User: The target is phenylacetate-CoA oxygenase subunit PaaJ, from Saprospiraceae: MVMTYTGNDVIALLKEVADPEIPVLSVVDLGIIEKVCVDGNRLYLGILPTYNGCPAIDLIRLMIHEKCYDAGFRDIEIEYLKTPHWTTDRISPEGMNSLREYGIAAPDKSTRIDQLIHGISTIRCPKCDSSHTFLISAFGSTPCKALMQCKDCHEPFEYFKCNGIPND

The starting minibinder is: NKSRKEIIREKKNLFKKILIAIKIAKKFFERYYFRRVGFNEIKFKDPNSRERYLRMQGRDAIGQFKQLAKLFIKTLKRFIKLQ

This is the structural model for those sequences.
Amino acid sequence: MVMTYTGNDVIALLKEVADPEIPVLSVVDLGIIEKVCVDGNRLYLGILPTYNGCPAIDLIRLMIHEKCYDAGFRDIEIEYLKTPHWTTDRISPEGMNSLREYGIAAPDKSTRIDQLIHGISTIRCPKCDSSHTFLISAFGSTPCKALMQCKDCHEPFEYFKCNGIPND
Amino acid sequence: NKSRKEIIREKKNLFKKILIAIKIAKKFFERYYFRRVGFNEIKFKDPNSRERYLRMQGRDAIGQFKQLAKLFIKTLKRFIKLQ
């Protein structure tokens, strides 16, 4: 059993752990891994929940623990950090591409949900890249997503709303 | 190699993980169910768009339950191997 993992080795390991709500994204691509401290077979991870009350964060913790245990770690501490708050800026460029391939429009800082509600959109369709898109529902499969449709190719798709903060 | 006390403690920890996984599965199912109820109120321009969205939701749900099943099976295998 190899006990000389670096923090980068742990990051590489965690790239194999998928987000259960968006399986094409690893927990690394999603940007929820804030702290990694490795000391022999001891591991500390600080992780950020994407929104309050998300059931996925507890599952992610269990999945990370199992992945690290299989790699040889035995003293594994995973802490939910209160700060910083997770934002969509933490999604990696690779993560943004994976979202589009999966059919989810990536967060766009220039777009507010109230603009979408009033019919104003520049969100690009993940299938055909058209900017002629419109909101169907402010809430998609999770509170952090909205349901949209392309006017050009008619593809329905979810939009990962900017800031990742769950609606009230 | 492990003492009986350590085996009992490890079984308790694995059992807690199973209960958490069941709780998470319940929350995912409740969210999926409520989404389907709200879906009937969503107006699509055409029925093909509605069907594509339903397929997309099913794909996402299958992925979520597959990940839960993998965790559950792995945890259960460890529980059984303890004795």

Model: Every structure and outcome discussed here is a computed prediction rather than a laboratory measurement.

User: What does R31→Y + G63→F do to the binder?

Model: Initially, R31 forms a salt bridge with target E21, hydrogen-bonds to Y51 and touches P55 and P143, while G63 has no stable contact. Predicted affinity is higher, so this design becomes the incumbent, the base for further swaps. Y31 lies against target F139, T142 and P143 and hydrogen-bonds to the G140 and T142 backbone. F63 covers target A18, P20 and P23. Both rings plausibly suit these loops, though this design cannot separate their effects.

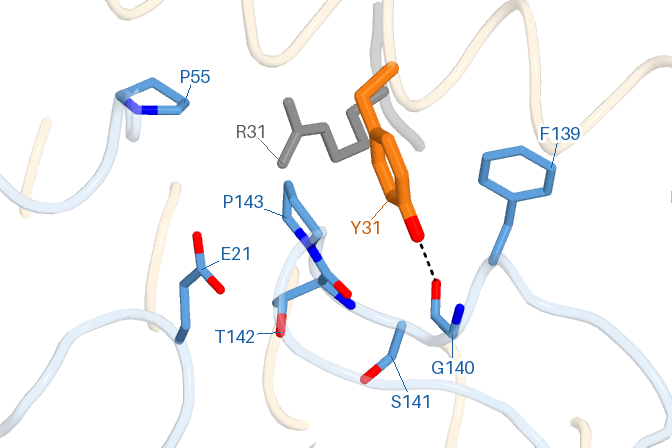
R31→Y near target E21, P55 and F139 to P143, with the old side chain gray, the new one orange and target residues blue. In every panel, a dashed line is a polar contact in that particular model; some don't hold up in repeat predictions, and the text doesn't count them.

User: What about F63→V, at the ring covering target A18, P20 and P23?

Model: Predicted affinity is lower, and F63 stays. Valine makes no lasting contact, probably because it is too short to reach those prolines from the binder's second helix.

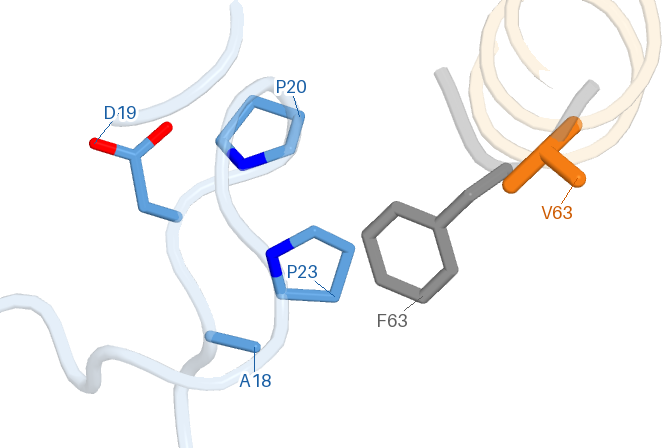
F63→V beside target A18, D19, P20 and P23.

User: And Y31→Q + K74→A?

Model: Y31, on the first helix, holds the target loop around T142, while K74 pairs with target E66 and D70. This design has lower predicted affinity and is dropped. Q31 touches target P55 and P143 without the backbone hydrogen bonds, and A74 only grazes E66. Either loss could be responsible.

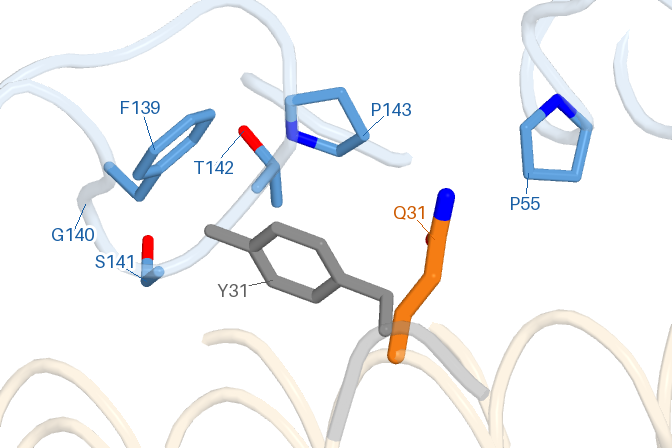
Y31→Q with target P55 and F139 to P143.

User: Binder R52 forms a salt bridge with target E155. How does R52→K fare?

Model: Predicted affinity is higher, making this the incumbent. Lysine keeps the salt bridge and also rests against target P156. Its slimmer tip may fit this strand better while supplying the same charge.

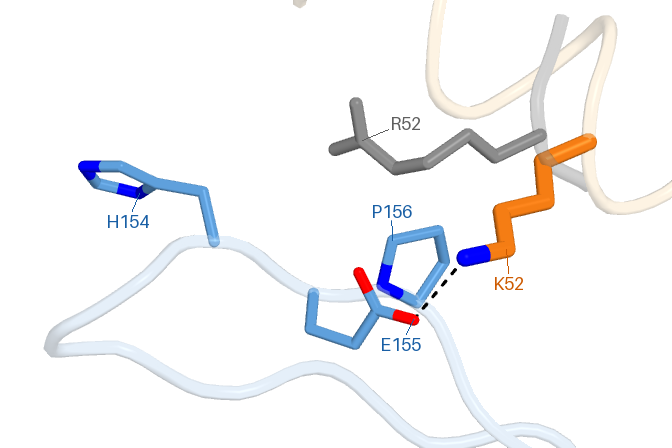
R52→K beside target H154, E155 and P156.

User: What happens with M56→R + R59→I in the second helix?

Model: M56 leans on target E158, and R59 hydrogen-bonds to target Y102, though close to the like-charged K145. The pair gives lower predicted affinity, so the incumbent stands. R56 merely brushes the target and I59 has no stable partner. The lost contacts apparently outweigh any relief from charge repulsion.

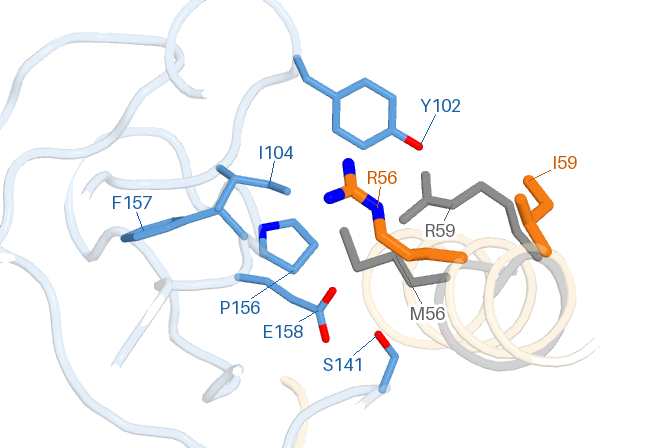
M56→R + R59→I near target Y102, I104, S141 and E158.

User: How about K52→H + Y53→L?

Model: K52 engages target E155 and P156. Y53 touches target I136, L147 and P156 and hydrogen-bonds to the M148 backbone. Predicted affinity comes out lower, and neither swap is kept. H52 loses its hold on the target, and L53 retains only L147. Shorter side chains lacking the charge and the hydroxyl probably serve these strands less well.

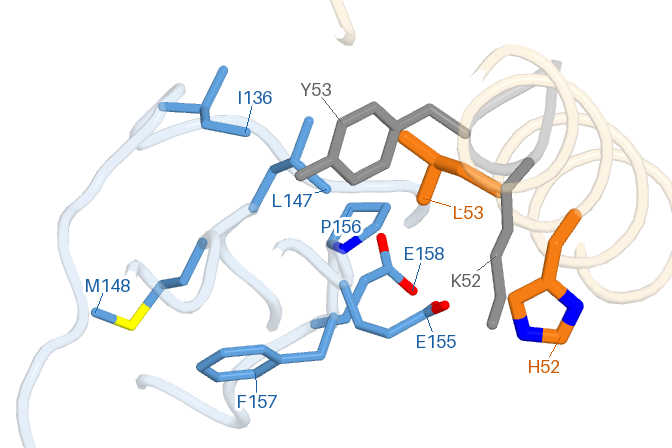
K52→H + Y53→L among target I136, L147, M148, E155 and P156.

User: Binder I20 touches target L62, and binder Q57 touches target S141. What comes of I20→E + Q57→L?

Model: The result is higher predicted affinity and a new incumbent. E20 still meets target L62 and adds a salt bridge with R61, while L57 remains against target S141. The new charge pair is a plausible cause, but neither swap is tested alone.

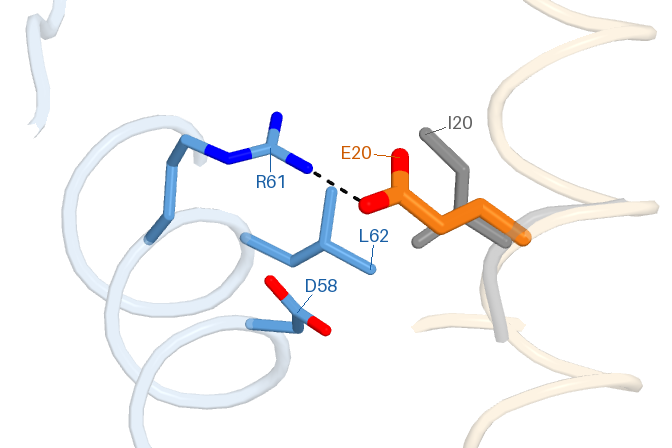
I20→E beside target D58, R61 and L62.

User: What does E41→T + Y53→F do?

Model: E41 has no regular partner, and Y53 now touches target L147 and hydrogen-bonds to the F139 and G140 backbone. Predicted affinity is lower, so both swaps are discarded. T41 is also unengaged. F53 nestles among target I136, L147, M148, Q149 and P156 but cannot make those hydrogen bonds, which hints that the hydroxyl matters.

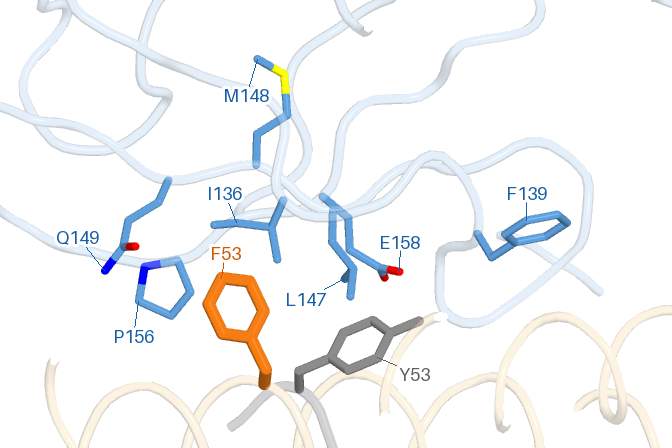
Y53→F among target I136, F139, L147, M148, Q149 and P156.

User: And I24→K + S49→Y?

Model: I24 sits against target D58, L59 and L62, and S49 against target P156. Predicted affinity is far lower, and the incumbent remains. The binder cannot be placed reliably, so there are no new contacts to interpret. A charge beside the target's leucines or a bulky ring at a small residue's site could each be disruptive.

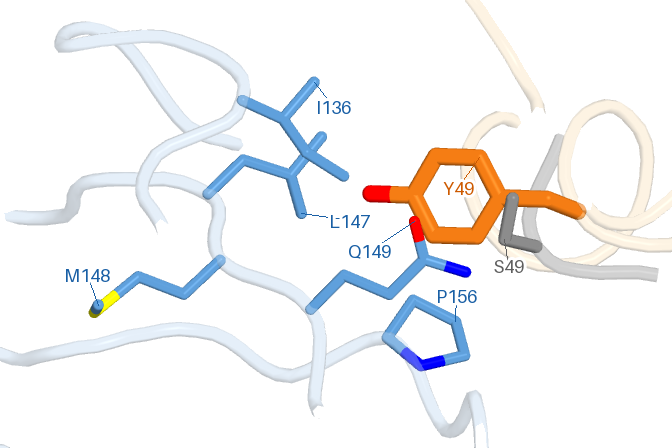
S49→Y with target I136, L147, Q149 and P156.

User: What about Y31→R + Y53→W?

Model: Both tyrosines hydrogen-bond to target backbone, Y31 at G140 and T142, and Y53 at F139 and G140. With both replaced, predicted affinity is lower, so they stay. R31 regains its salt bridge with target E21, and W53 touches only target L147. That bridge seems insufficient to make up for the lost grip on the loop.

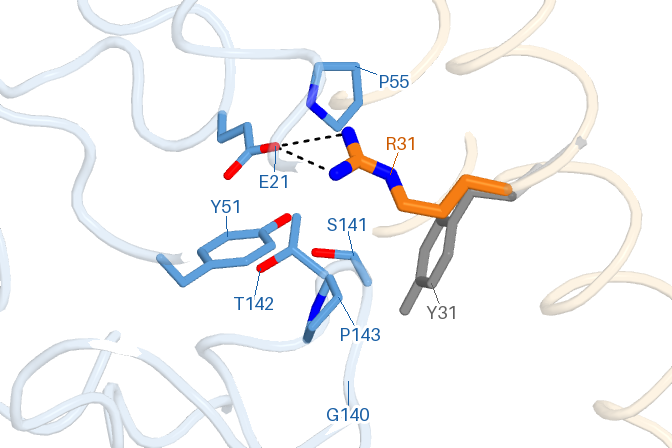
Y31→R near target E21, Y51, G140, T142 and P143.

User: Binder R78 pairs with target E66 and D70 and lies against Y69. How does R78→F do?

Model: Lower predicted affinity leaves R78 in place. Phenylalanine gives up both salt bridges and hardly reaches target Y69, suggesting that this acidic stretch of helix prefers a long, positive side chain here.

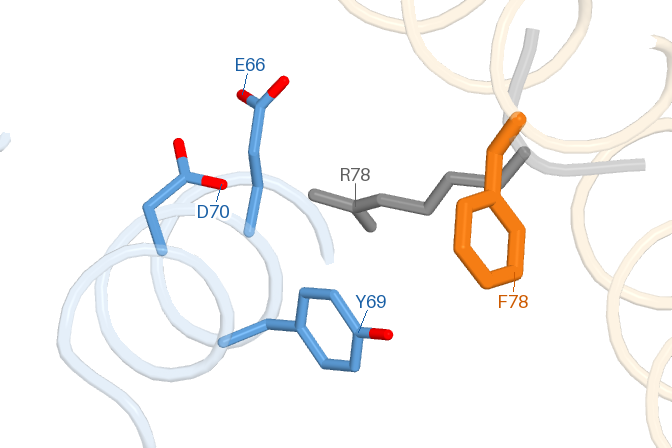
R78→F facing target E66, Y69 and D70.

User: What follows from A21→L + K74→A?

Model: A21 only skims target L62, while K74 forms salt bridges with target E66 and D70. Predicted affinity is higher, and both swaps enter the incumbent. L21 now presses against target L62, as does binder K17, while A74 scarcely meets the target. Better hydrophobic cover may outweigh the lost bridges. K74→A also appears in an earlier, discarded design, so its own effect is unresolved.

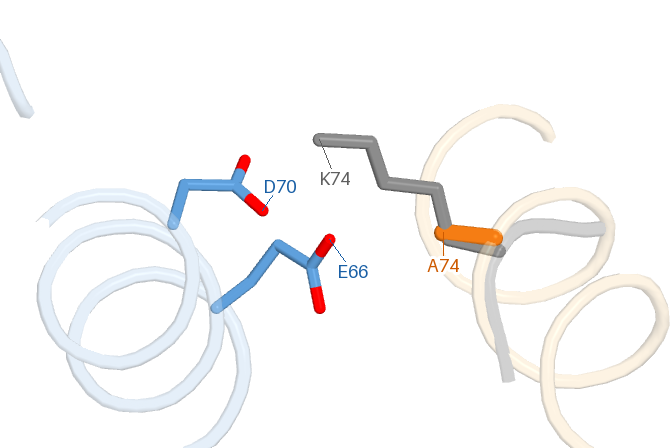
K74→A facing target E66 and D70.

User: Binder Y53 now just rests on target L147. What does Y53→F do alone?

Model: Predicted affinity is lower, so tyrosine is retained. F53 touches the same target leucine, and its direct contacts don't explain the difference. The hydroxyl may matter through the backbone hydrogen bonds seen in earlier designs, although their partners vary.

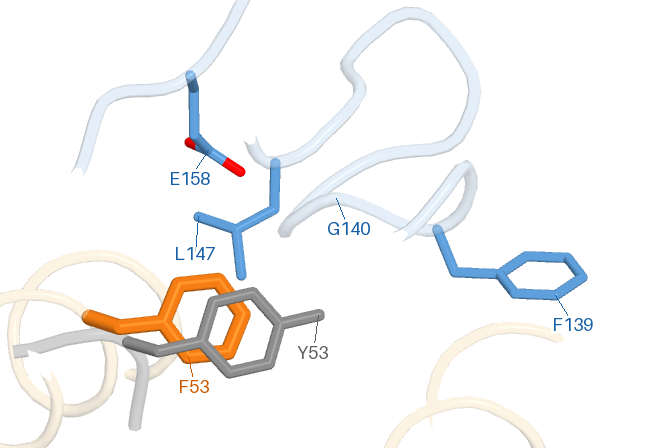
Y53→F near target F139, G140, L147 and E158.

User: Neither V37 nor T75 of the binder has a stable target contact. What about V37→N + T75→F?

Model: Predicted affinity is essentially unchanged, and the incumbent holds. N37 remains unengaged and F75 just grazes target E66, so both positions look peripheral.

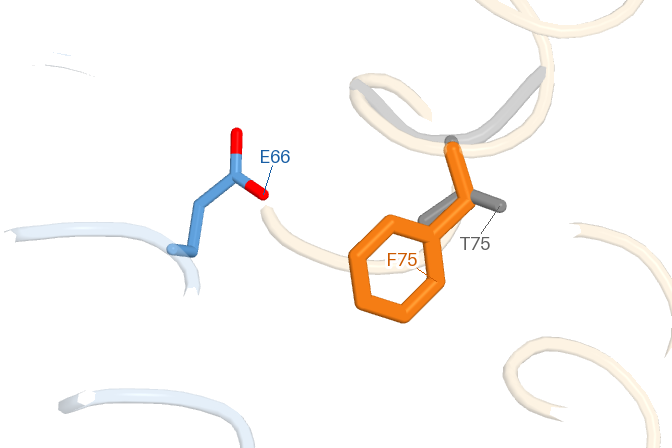
T75→F near target E66.

User: And Y31→L + F44→E?

Model: Y31 hydrogen-bonds to the target's G140 and T142 backbone, while F44, in the binder's connecting loop, covers target I136 and L147. This pair is set aside with lower predicted affinity. L31 touches target P55 and P143 without hydrogen bonds, and E44 finds no steady partner. A carboxylate probably suits that hydrophobic patch poorly, though either swap could account for the loss.

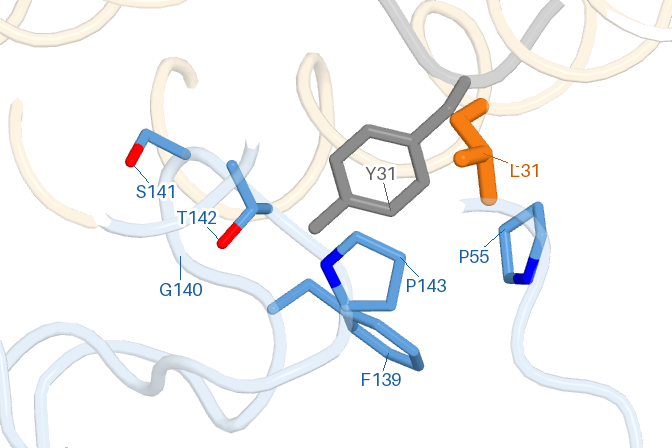
Y31→L beside target P55, G140, T142 and P143.

User: Binder L68 touches target L59. What does L68→V change?

Model: Predicted affinity stays about the same, so the incumbent keeps L68. Valine still reaches target L59, suggesting that a smaller hydrophobic side chain suffices.

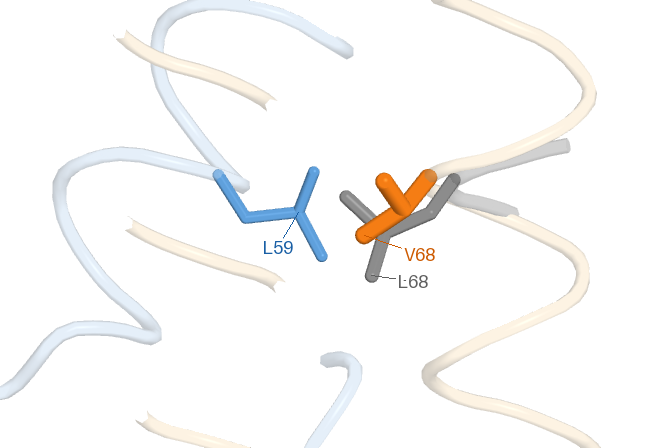
L68→V beside target L59.

User: How does I24→Y + F28→Y fare?

Model: On the first helix, I24 meets target D58 and L59, and F28 covers target P55, A56 and L59. Predicted affinity is far lower, and the design is dropped. Y24 keeps only target D58, and Y28 only target L59. Added bulk and polar hydroxyls may spoil a close, largely hydrophobic fit.

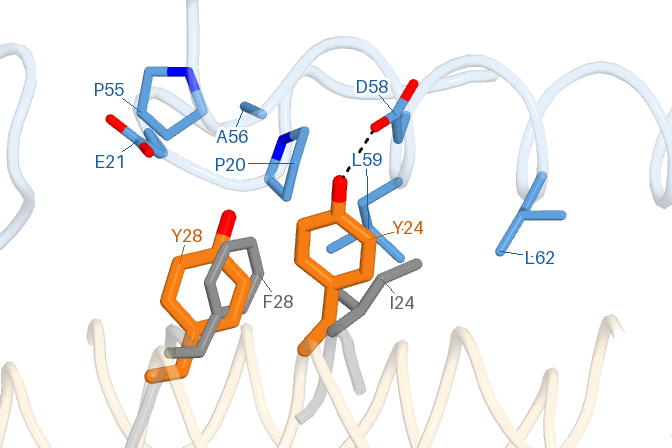
I24→Y + F28→Y against target P55, A56, D58, L59 and L62.

User: Which design is best overall?

Model: The incumbent carrying I20→E + A21→L + R31→Y + R52→K + Q57→L + G63→F + K74→A is best, with far higher predicted affinity than the start and a confidently modelled interface.

Its sequence is: NKSRKEIIREKKNLFKKILELIKIAKKFFEYYYFRRVGFNEIKFKDPNSREKYLRMLGRDAIFQFKQLAKLFIATLKRFIKLQ

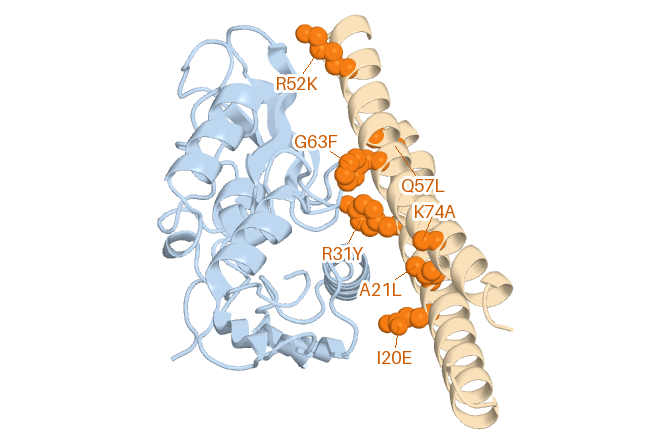
The final complex, with the target pale blue, the binder pale orange and side chains that differ from the start as orange spheres.

User: What does this target want from a binder?

Model: The predictions favor hydrophobic side chains at binder positions 21, 24, 28 and 68, against the target surface around P55, L59 and L62. Aromatic residues extend the interface: F63 over target P20 and P23, F44 and Y53 on target L147, and Y31 hydrogen-bonding to the target backbone at G140 and T142. Complementary charges complete it, with E20 facing target R61, K52 facing target E155, and R78 facing target E66 and D70.

Single swaps support K52, Y53, F63 and R78, and show that position 68 tolerates valine. The other preferences rest on paired swaps and are less certain. The predictions argue against shrinking F63, replacing either interface tyrosine or trading R78's charge for a ring. Above all, they advise caution with charge or polar bulk around binder positions 24, 28 and 49, since both of the largest predicted losses replace I24 along with one of the other two.